# Variants of a minibinder against ATP synthase subunit delta

The target was the F0F1 ATP synthase subunit delta from Streptococcus.

Target sequence: MEANRYEQALSYSQRLVREARTSGNLASFFKEVGQVLSVFDQQHLEKFFANNTIPEKDKENILHLFQQEVSPILATFFDQIILKKEYDLVYVSLAEVVHHSQAAMGQYDMKVSTVVPLTSSQKLQLIAKTEGLLGLKVRRVIEEIKPEILGGFIVEVNHKVIDASVRHQLQNVQNEMK

Starting binder sequence: MEYEELKELMLEAFREFLKENASLEPKVRRFTLIGFLTNFYMKVGPGDPMVFSVFIEVFEELKN

This is the structural model for those sequences.
């Protein structure tokens, strides 16, 4: 995709997010866009809308079907696409909205307690596993050195604790020996 | 292939799809049906107004 076309899609995505934020429906809007994109991915609709051999009326009619089911914000975006005949921008614009959702939703500080400092590789792996397990984004890592945990790590983020320390494991073994 | 023959073939093919997806939220199920029909249209007759008319009619019959 040409850089000029991509910037146009980015502009659409920024306006969509702004409209959703103003309406107070940001989380609901991101969920809706994710649902639509999932269908685009599963059924290859990006190719449909980008295919120049497909009549523009067919593309318009498919967007009209979606418009009956989506929020007014997304329906208005589809109207703009139809008016300007920018069908190849539909998928990329919505994909950028999802990218915004990751940056705008659920970003938290992650506190990690260890006996020795983590390497950069260990931090990246721990961030990725924590984000996947808890369904959130980590804004930054706050390291704390706690020799008393004997080994392993303790992660605290969004009021949730994952205790994978050696101290915790020893306590579990002592309890089970009864 | 005649309009009614194509329509009946599509209805048969997509009823099983909808049964397998019956647990989806109705809105998501309708998104999925739109996508599935569009993908099928691309494989069998892109640019053919008769084929597209059949797809729209099938969608209207199955969306609920």
């Amino acid at each position: 995709m040409e850089a000029n076309r991509y910037e146009q899609a980015l502009s659409y995505s920024q306006r969509l997010v702004r409209e959703a934020r103003t309406s107070g429906n940001l989380a609901s809007f991101f969920k809706e866009v994710g649902q639509v994109l999932s269908v685009f991915d599963q059924q290859h609709l990006e190719k449909f809308f980008a295919n120049n051999t497909i009549p523009e009326k067919d593309k318009e009619n498919i967007l009209h079907l979606f418009q009956q089911e989506v929020s007014p914000i997304l329906a208005t975006f589809f109207d703009q696409i139809i008016l300007k005949k920018e069908y190849d921008l539909v998928y990329v614009s919505l994909a950028e909205v999802v990218h915004h959702s990751q940056a705008a939703m659920g970003q938290y500080d992650m506190k990690v307690s260890t006996v020795v400092p983590l390497t950069s590789s260990q931090k990246l792996q721990l961030i990725a596993k924590t984000e996947g397990l808890l369904g959130l984004k980590v804004r930054r890592v706050i390291e704390e050195i706690k020799p008393e945990i004997l080994g392993g790590f303790i992660v605290e983020v969004n009021h949730k604790v994952i205790d994978a320390s050696v101290r915790h494991q020893l306590q579990n073994v002592q309890n089970e020996m009864k | 292939m005649e309009y009614e023959e194509l329509k009946e073939l599509m209805l048969e093919a997509f009823r099983e799809f909808l049964k397998e997806n019956a647990s989806l939220e109705p809105k998501v199920r309708r998104f999925t049906l739109i996508g599935f029909l569009t993908n099928f249209y691309m494989k069998v007759g892109p640019g053919d107004p008769m084929v597209f008319s059949v797809f729209i009619e099938v969608f209207e019959e199955l969306k609920n």

All structures and binding effects reported here were computed, and none was measured.

## 1. Gly35Tyr/Asn39Thr

In binder helix 2, Gly35 grazed target Val39, Gln43 and Leu45, while binder Asn39 rested against target Gln43. Swapping both made the predicted hold on the target far looser, and the starting design was retained. The variant could not be placed reliably. Tyrosine may have lacked room where glycine had fitted, but its effect was not isolated.

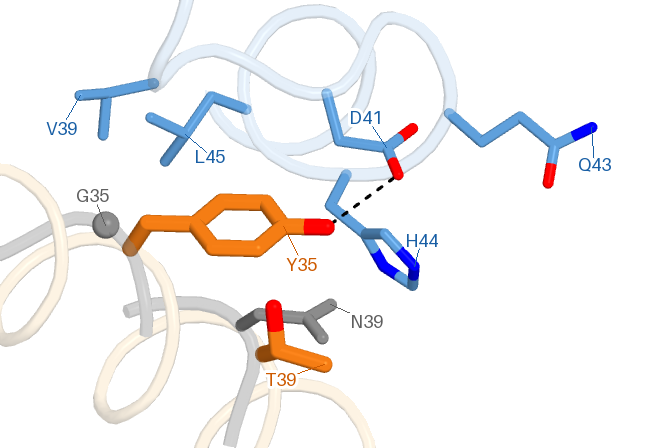
Gly35Tyr/Asn39Thr, with old side chains in gray, new ones in orange, and target residues including Val39, Gln43 and Leu45 in blue. These views use one predicted model apiece and draw its polar contacts as dashes; the text follows the consensus of the predictions, so the two can differ.

## 2. Ala13Ile/Phe52Met

Binder Ala13, in helix 1, had no lasting target contact, whereas Phe52, in helix 3, lay against target Asn61 and Ile62. Under these swaps, predicted binding was better, and both were carried forward. Met52 kept those partners and added target Asp58, while binder Glu60 gained a hydrogen bond to target Gln68. Flexible methionine may have fitted better than the rigid ring, although Ile13, still outside the interface, could have helped indirectly.

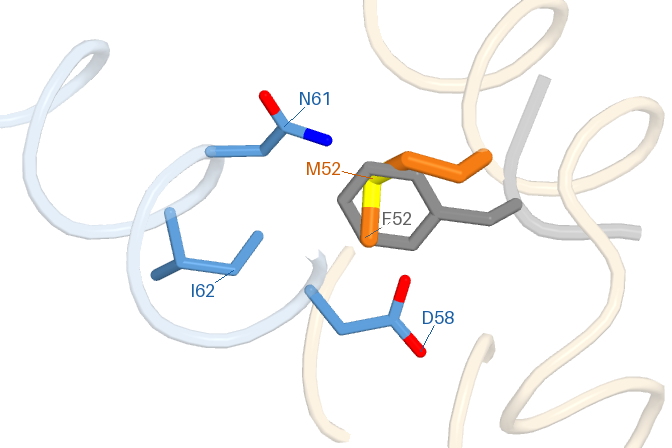
Phe52Met beside target Asp58, Asn61 and Ile62.

## 3. Ile34Leu/Pro46Leu

Binder Ile34, in helix 2, contacted target Leu65 and Phe66, and the binder's loop residue Pro46 met target Ile54. The pair amounted to a predicted setback against the best design so far and was dropped. Both leucines kept the same partners, while binder Glu60 lost its hydrogen bond and binder Lys63 gained a salt bridge to target Glu69. Altered branching or a more mobile loop could explain the decline.

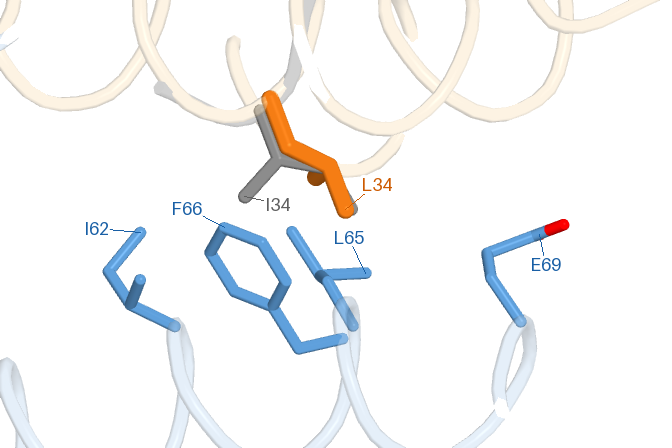
Ile34Leu beside target Ile62, Leu65, Phe66 and Glu69.

## 4. Glu60Ile

Glu60, in binder helix 3, formed a hydrogen bond with target Gln68. Modelling indicated essentially unaltered binding with isoleucine, which was not adopted. Ile60 made no persistent contact, but binder Lys63 paired with target Glu69. The lost bond therefore seemed dispensable or replaceable.

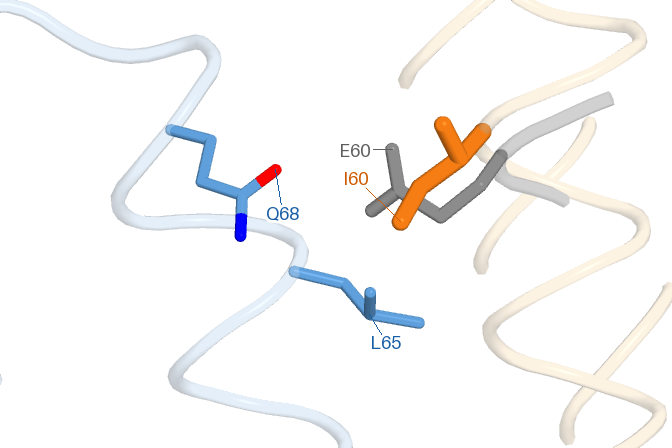
Glu60Ile near target Leu65 and Gln68.

## 5. Thr32Ile/Met52Asn

Thr32, in binder helix 2, skimmed target Val39, while binder Met52 nestled against target Asp58, Asn61 and Ile62. The change left the predicted hold far looser and was discarded. Ile32 remained marginal, whereas Asn52 lost Ile62 and only brushed the other partners. A short, polar side chain probably could not replace methionine's nonpolar packing, though Ile32 may have shared the blame.

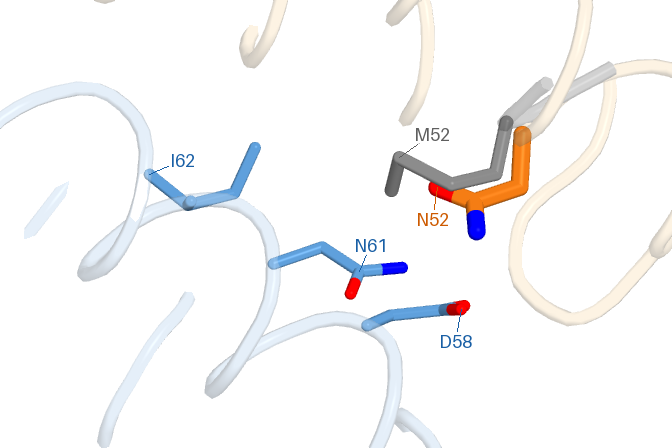
Met52Asn beside target Asp58, Asn61 and Ile62.

## 6. Asn39Arg/Glu60Arg

Binder Asn39 and Glu60 were hydrogen-bonded to target Gln43 and Gln68, respectively. With arginine at both positions, computed binding was largely unaffected, and neither was kept. Arg39, also a hydrogen-bond donor, preserved the link to Gln43. Arg60 scarcely reached Gln68, a loss perhaps offset by a salt bridge from binder Lys63 to target Glu69.

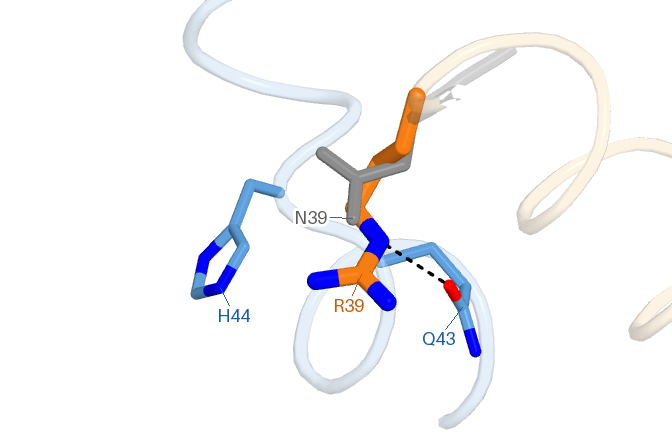
Asn39Arg near target Gln43 and His44.

## 7. Phe55Val

Phe55, in binder helix 3, had no consistent contact with the target. The swap was a predicted improvement and joined Ala13Ile/Phe52Met in the best design so far. Val55 made only glancing contact with target Ile62, too little to explain the gain. Removing a bulky ring may have let the binder's helices settle more favorably.

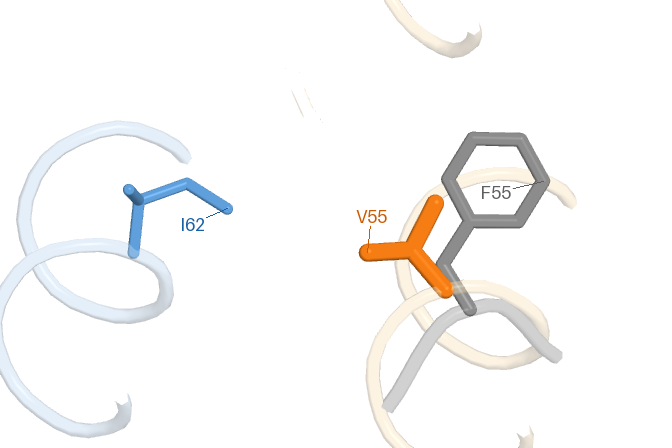
Phe55Val near target Ile62.

## 8. Phe31Leu/Pro46Thr

Phe31, in binder helix 2, covered target Gln35, Val36, Phe66, Glu69 and Val70, while binder Pro46 now only grazed target Ile54. The calculation showed little change in binding, and the pair was set aside. Leu31 kept Val36, Phe66 and Glu69, and Thr46 stayed peripheral. A smaller hydrophobic residue apparently sufficed at position 31.

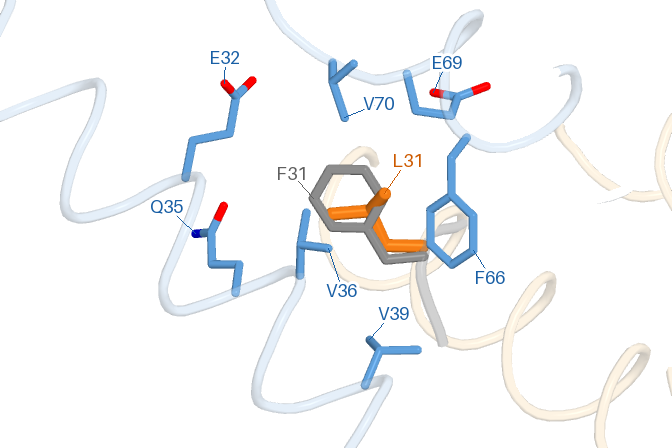
Phe31Leu among target residues including Gln35, Val36, Phe66, Glu69 and Val70.

## 9. Tyr41Arg/Ile56Ser

Tyr41, in binder helix 2, lay against target Phe48, Ile54 and Asp58, hydrogen-bonding to the last. Ile56, in binder helix 3, touched target Asn61. The expected effect of the swaps was a far looser hold, so neither was retained.

Arg41 formed a salt bridge with Asp58 and reached target Ile62, and both new residues hydrogen-bonded to Asn61. However, Arg41 left Phe48 and Ile54, and binder Met52 lost Ile62. The new polar bonds likely failed to repay the lost nonpolar packing, though neither swap was tested alone.

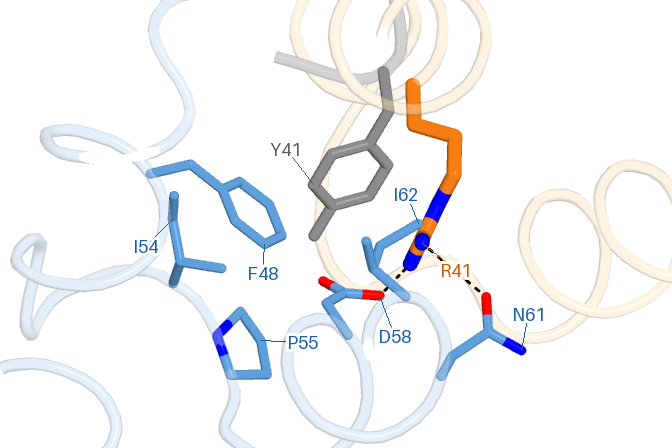
Tyr41Arg among target residues including Phe48, Ile54, Asp58, Asn61 and Ile62.

## 10. Ile34Gln

Binder Ile34 sat against target Leu65 and Phe66. Under this single swap, predicted binding was far worse, and isoleucine stayed. Gln34 touched the same residues and added a hydrogen bond to the Leu65 backbone. Burying a polar amide against this hydrophobic patch probably cost more than the bond returned.

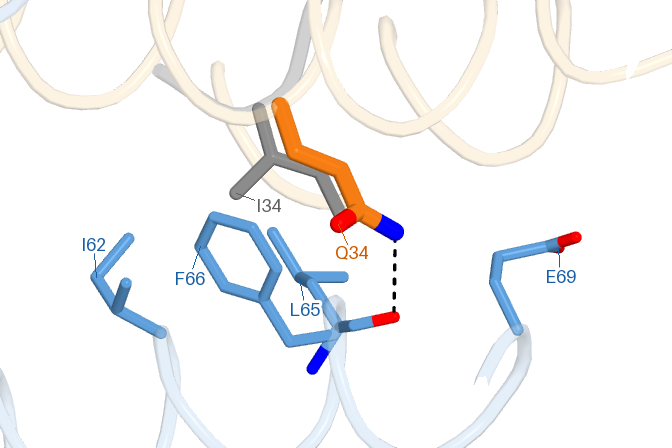
Ile34Gln beside target Ile62, Leu65, Phe66 and Glu69.

## 11. Phe31Met

Binder Phe31 spanned target Gln35, Val36, Phe66, Glu69 and Val70. Methionine was a neutral change in the predictions and was not adopted. It kept every partner except Val70, again suggesting that this site needed nonpolar bulk but no aromatic ring.

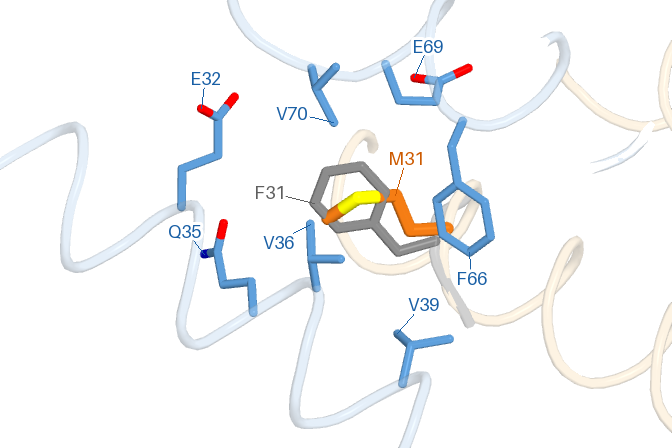
Phe31Met among target residues including Gln35, Val36, Phe66, Glu69 and Val70.

## 12. Phe36Leu/Phe59Asn

Phe36, in binder helix 2, leaned on target Gln43, and Phe59, in binder helix 3, on target Leu65. Modelled binding was about the same after the swaps, leaving the best design so far unchanged. Both replacements kept their partners, and binder Asn39 gained a hydrogen bond to the Gln43 backbone. Neither ring appeared essential in this setting.

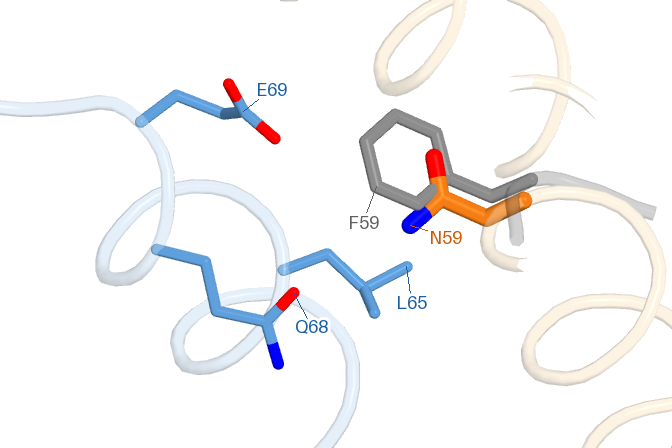
Phe59Asn near target Leu65, Gln68 and Glu69.

## 13. Val28Ser/Ile34Tyr

In binder helix 2, Val28 contacted target Gln35, and Ile34 contacted target Leu65 and Phe66. Changing both loosened the computed hold greatly, and the variant was rejected. Ser28 hardly reached Gln35, while Tyr34 kept its partners and hydrogen-bonded to target Glu69. Binder Met52 lost target Asn61, and binder Glu60 lost its bond to target Gln68. The large ring may have displaced helix 3, although reduced packing at position 28 could also have mattered.

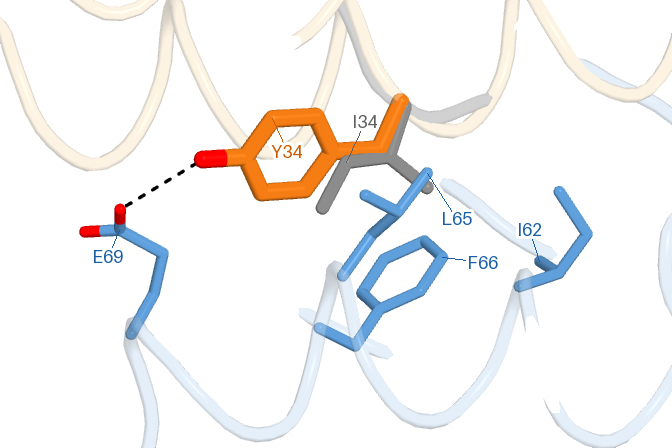
Ile34Tyr beside target Ile62, Leu65, Phe66 and Glu69.

## 14. Phe31Ile/Phe36Gly

Binder Phe31 occupied the patch around target Val36 and Phe66, and binder Phe36 rested on target Gln43. Under these swaps, binding was predicted to be better, and both entered the best design so far. Ile31 exchanged target Val70 for target Val39, while Gly36 retained only faint contact with Gln43. Branched isoleucine may have matched the patch more closely, but the two swaps could not be credited separately.

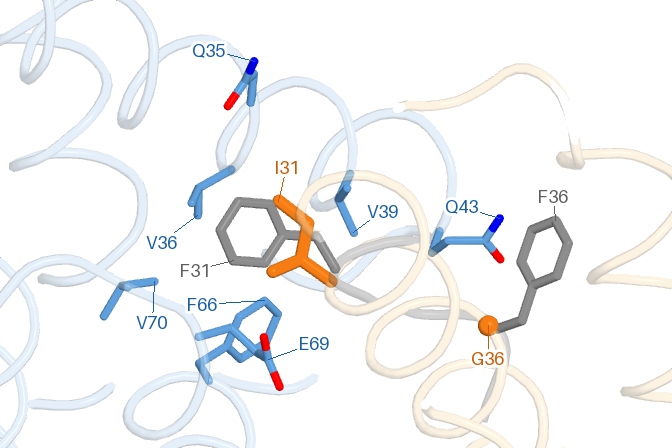
Phe31Ile/Phe36Gly among target residues including Val36, Val39, Gln43, Phe66 and Val70.

## 15. Ser23Asp/Thr38Val

Ser23, in a binder loop, had no stable target contact, while Thr38, in binder helix 2, met target Leu45, Phe48 and Ile62. Overall, the pair was predicted to be neutral and was not kept. Asp23 stayed out of contact, and Val38 retained threonine's partners, plausibly because the two side chains have similar shapes.

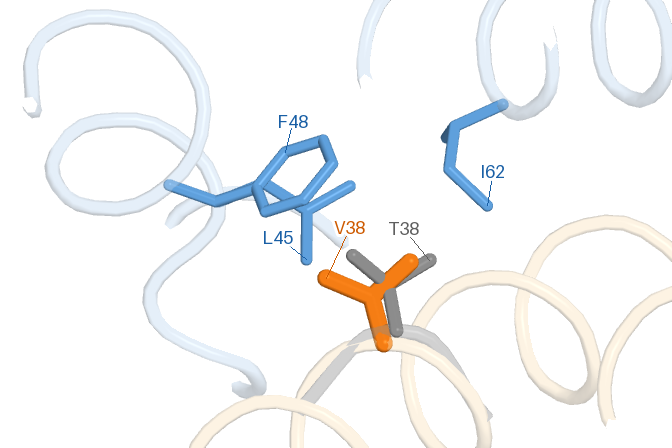
Thr38Val beside target Leu45, Phe48 and Ile62.

## 16. Phe59Asn

Binder Phe59 now lay across target Leu65 and Glu69. Modelling indicated severely impaired binding with asparagine, so phenylalanine remained. No dependable binding arrangement emerged, leaving no contacts to explain the result. The same swap had been tolerated alongside Phe36Leu in variant 12. Either that partner had compensated, or the ring had become more important after Phe31Ile/Phe36Gly.

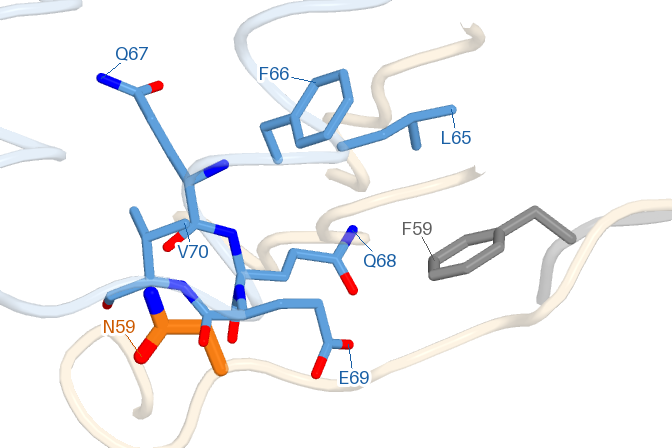
Phe59Asn laid onto the earlier design's pose, near target residues including Leu65, Gln68 and Glu69.

## 17. Phe40Tyr/Lys43His

Neither Phe40 nor Lys43, both in binder helix 2, engaged the target steadily. The change left the predicted hold neither tighter nor looser and was not carried forward. The new residues also stayed off the interface, which probably explained their lack of effect, although binder Asn39 lost its hydrogen bond to target Gln43.

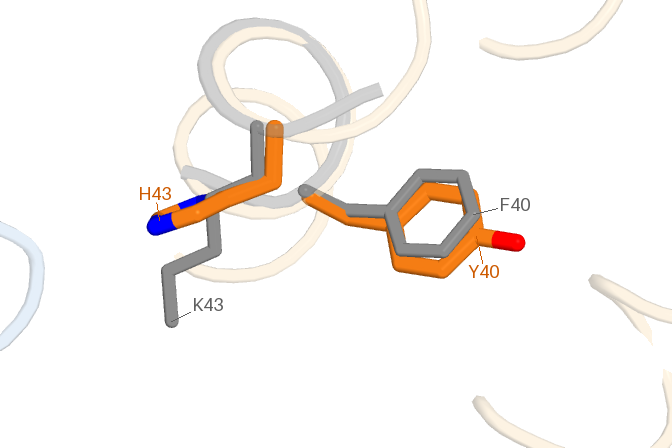
Phe40Tyr/Lys43His, with no target residue close enough to be drawn.

## 18. Arg30Lys/Thr38Val

In binder helix 2, Arg30 formed a salt bridge with target Glu69, and binder Thr38 touched target Leu45, Phe48 and Ile62. Under these swaps, expected binding was essentially unaffected, and neither was adopted. Lys30 kept the salt bridge and Val38 the packing, suggesting that preserving charge and shape was enough.

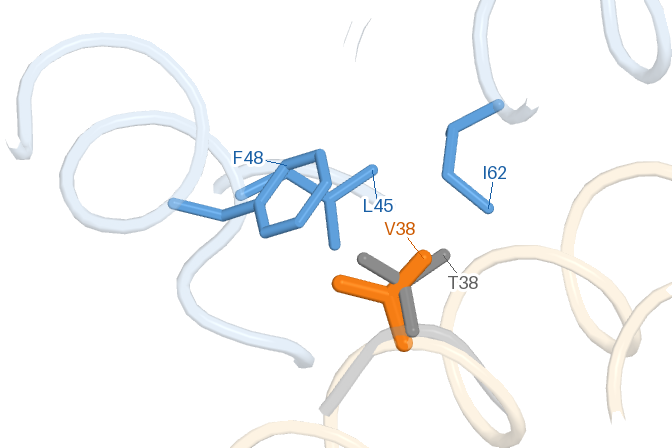
Thr38Val beside target Leu45, Phe48 and Ile62.

## The best design and what the predictions favored

Variant 14 was the best overall, carrying Ala13Ile/Phe31Ile/Phe36Gly/Phe52Met/Phe55Val. Its interface was modelled with confidence, and its predicted binding was far better than that of the starting design.

Final binder sequence: MEYEELKELMLEIFREFLKENASLEPKVRRITLIGGLTNFYMKVGPGDPMVMSVVIEVFEELKN

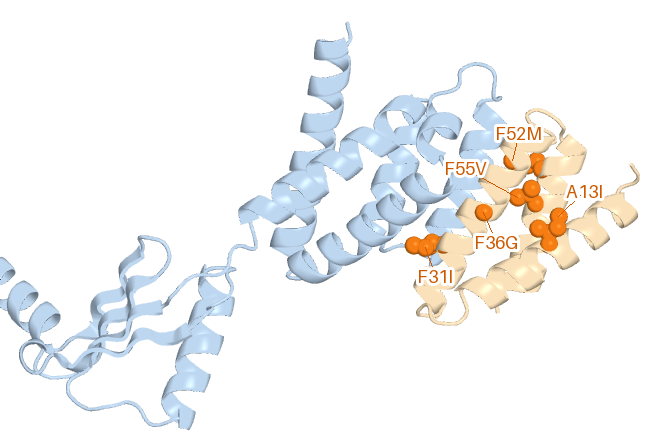
The final complex, with the target in pale blue, the binder in pale orange and side chains that differ from the start as orange spheres.

The predictions favored moderately sized nonpolar side chains at the center of the interface, along binder helices 2 and 3. Binder Ile34 suited target Leu65 and Phe66, and every variant that replaced it fared worse. Binder position 31, facing target Val36 and Phe66, accepted several hydrophobic residues, with isoleucine in the best design. That design also placed binder Met52 against target Ile62, with the small binder Val55 nearby, and threonine or valine served at binder position 38. The results supported keeping the rings of binder Tyr41 and Phe59 against target Phe48 and Leu65, respectively, although the need for Phe59 depended on context.

Around this core, binder Glu25, Lys27 and Arg30 paired with the opposite charges of target Lys31, Glu32 and Glu69, while binder positions 36, 39 and 60 tolerated varied side chains. The predictions argued against polar residues at binder positions 34 and 52, against trading nonpolar packing for extra polar bonds and, more tentatively, against large rings at binder positions 34 and 35.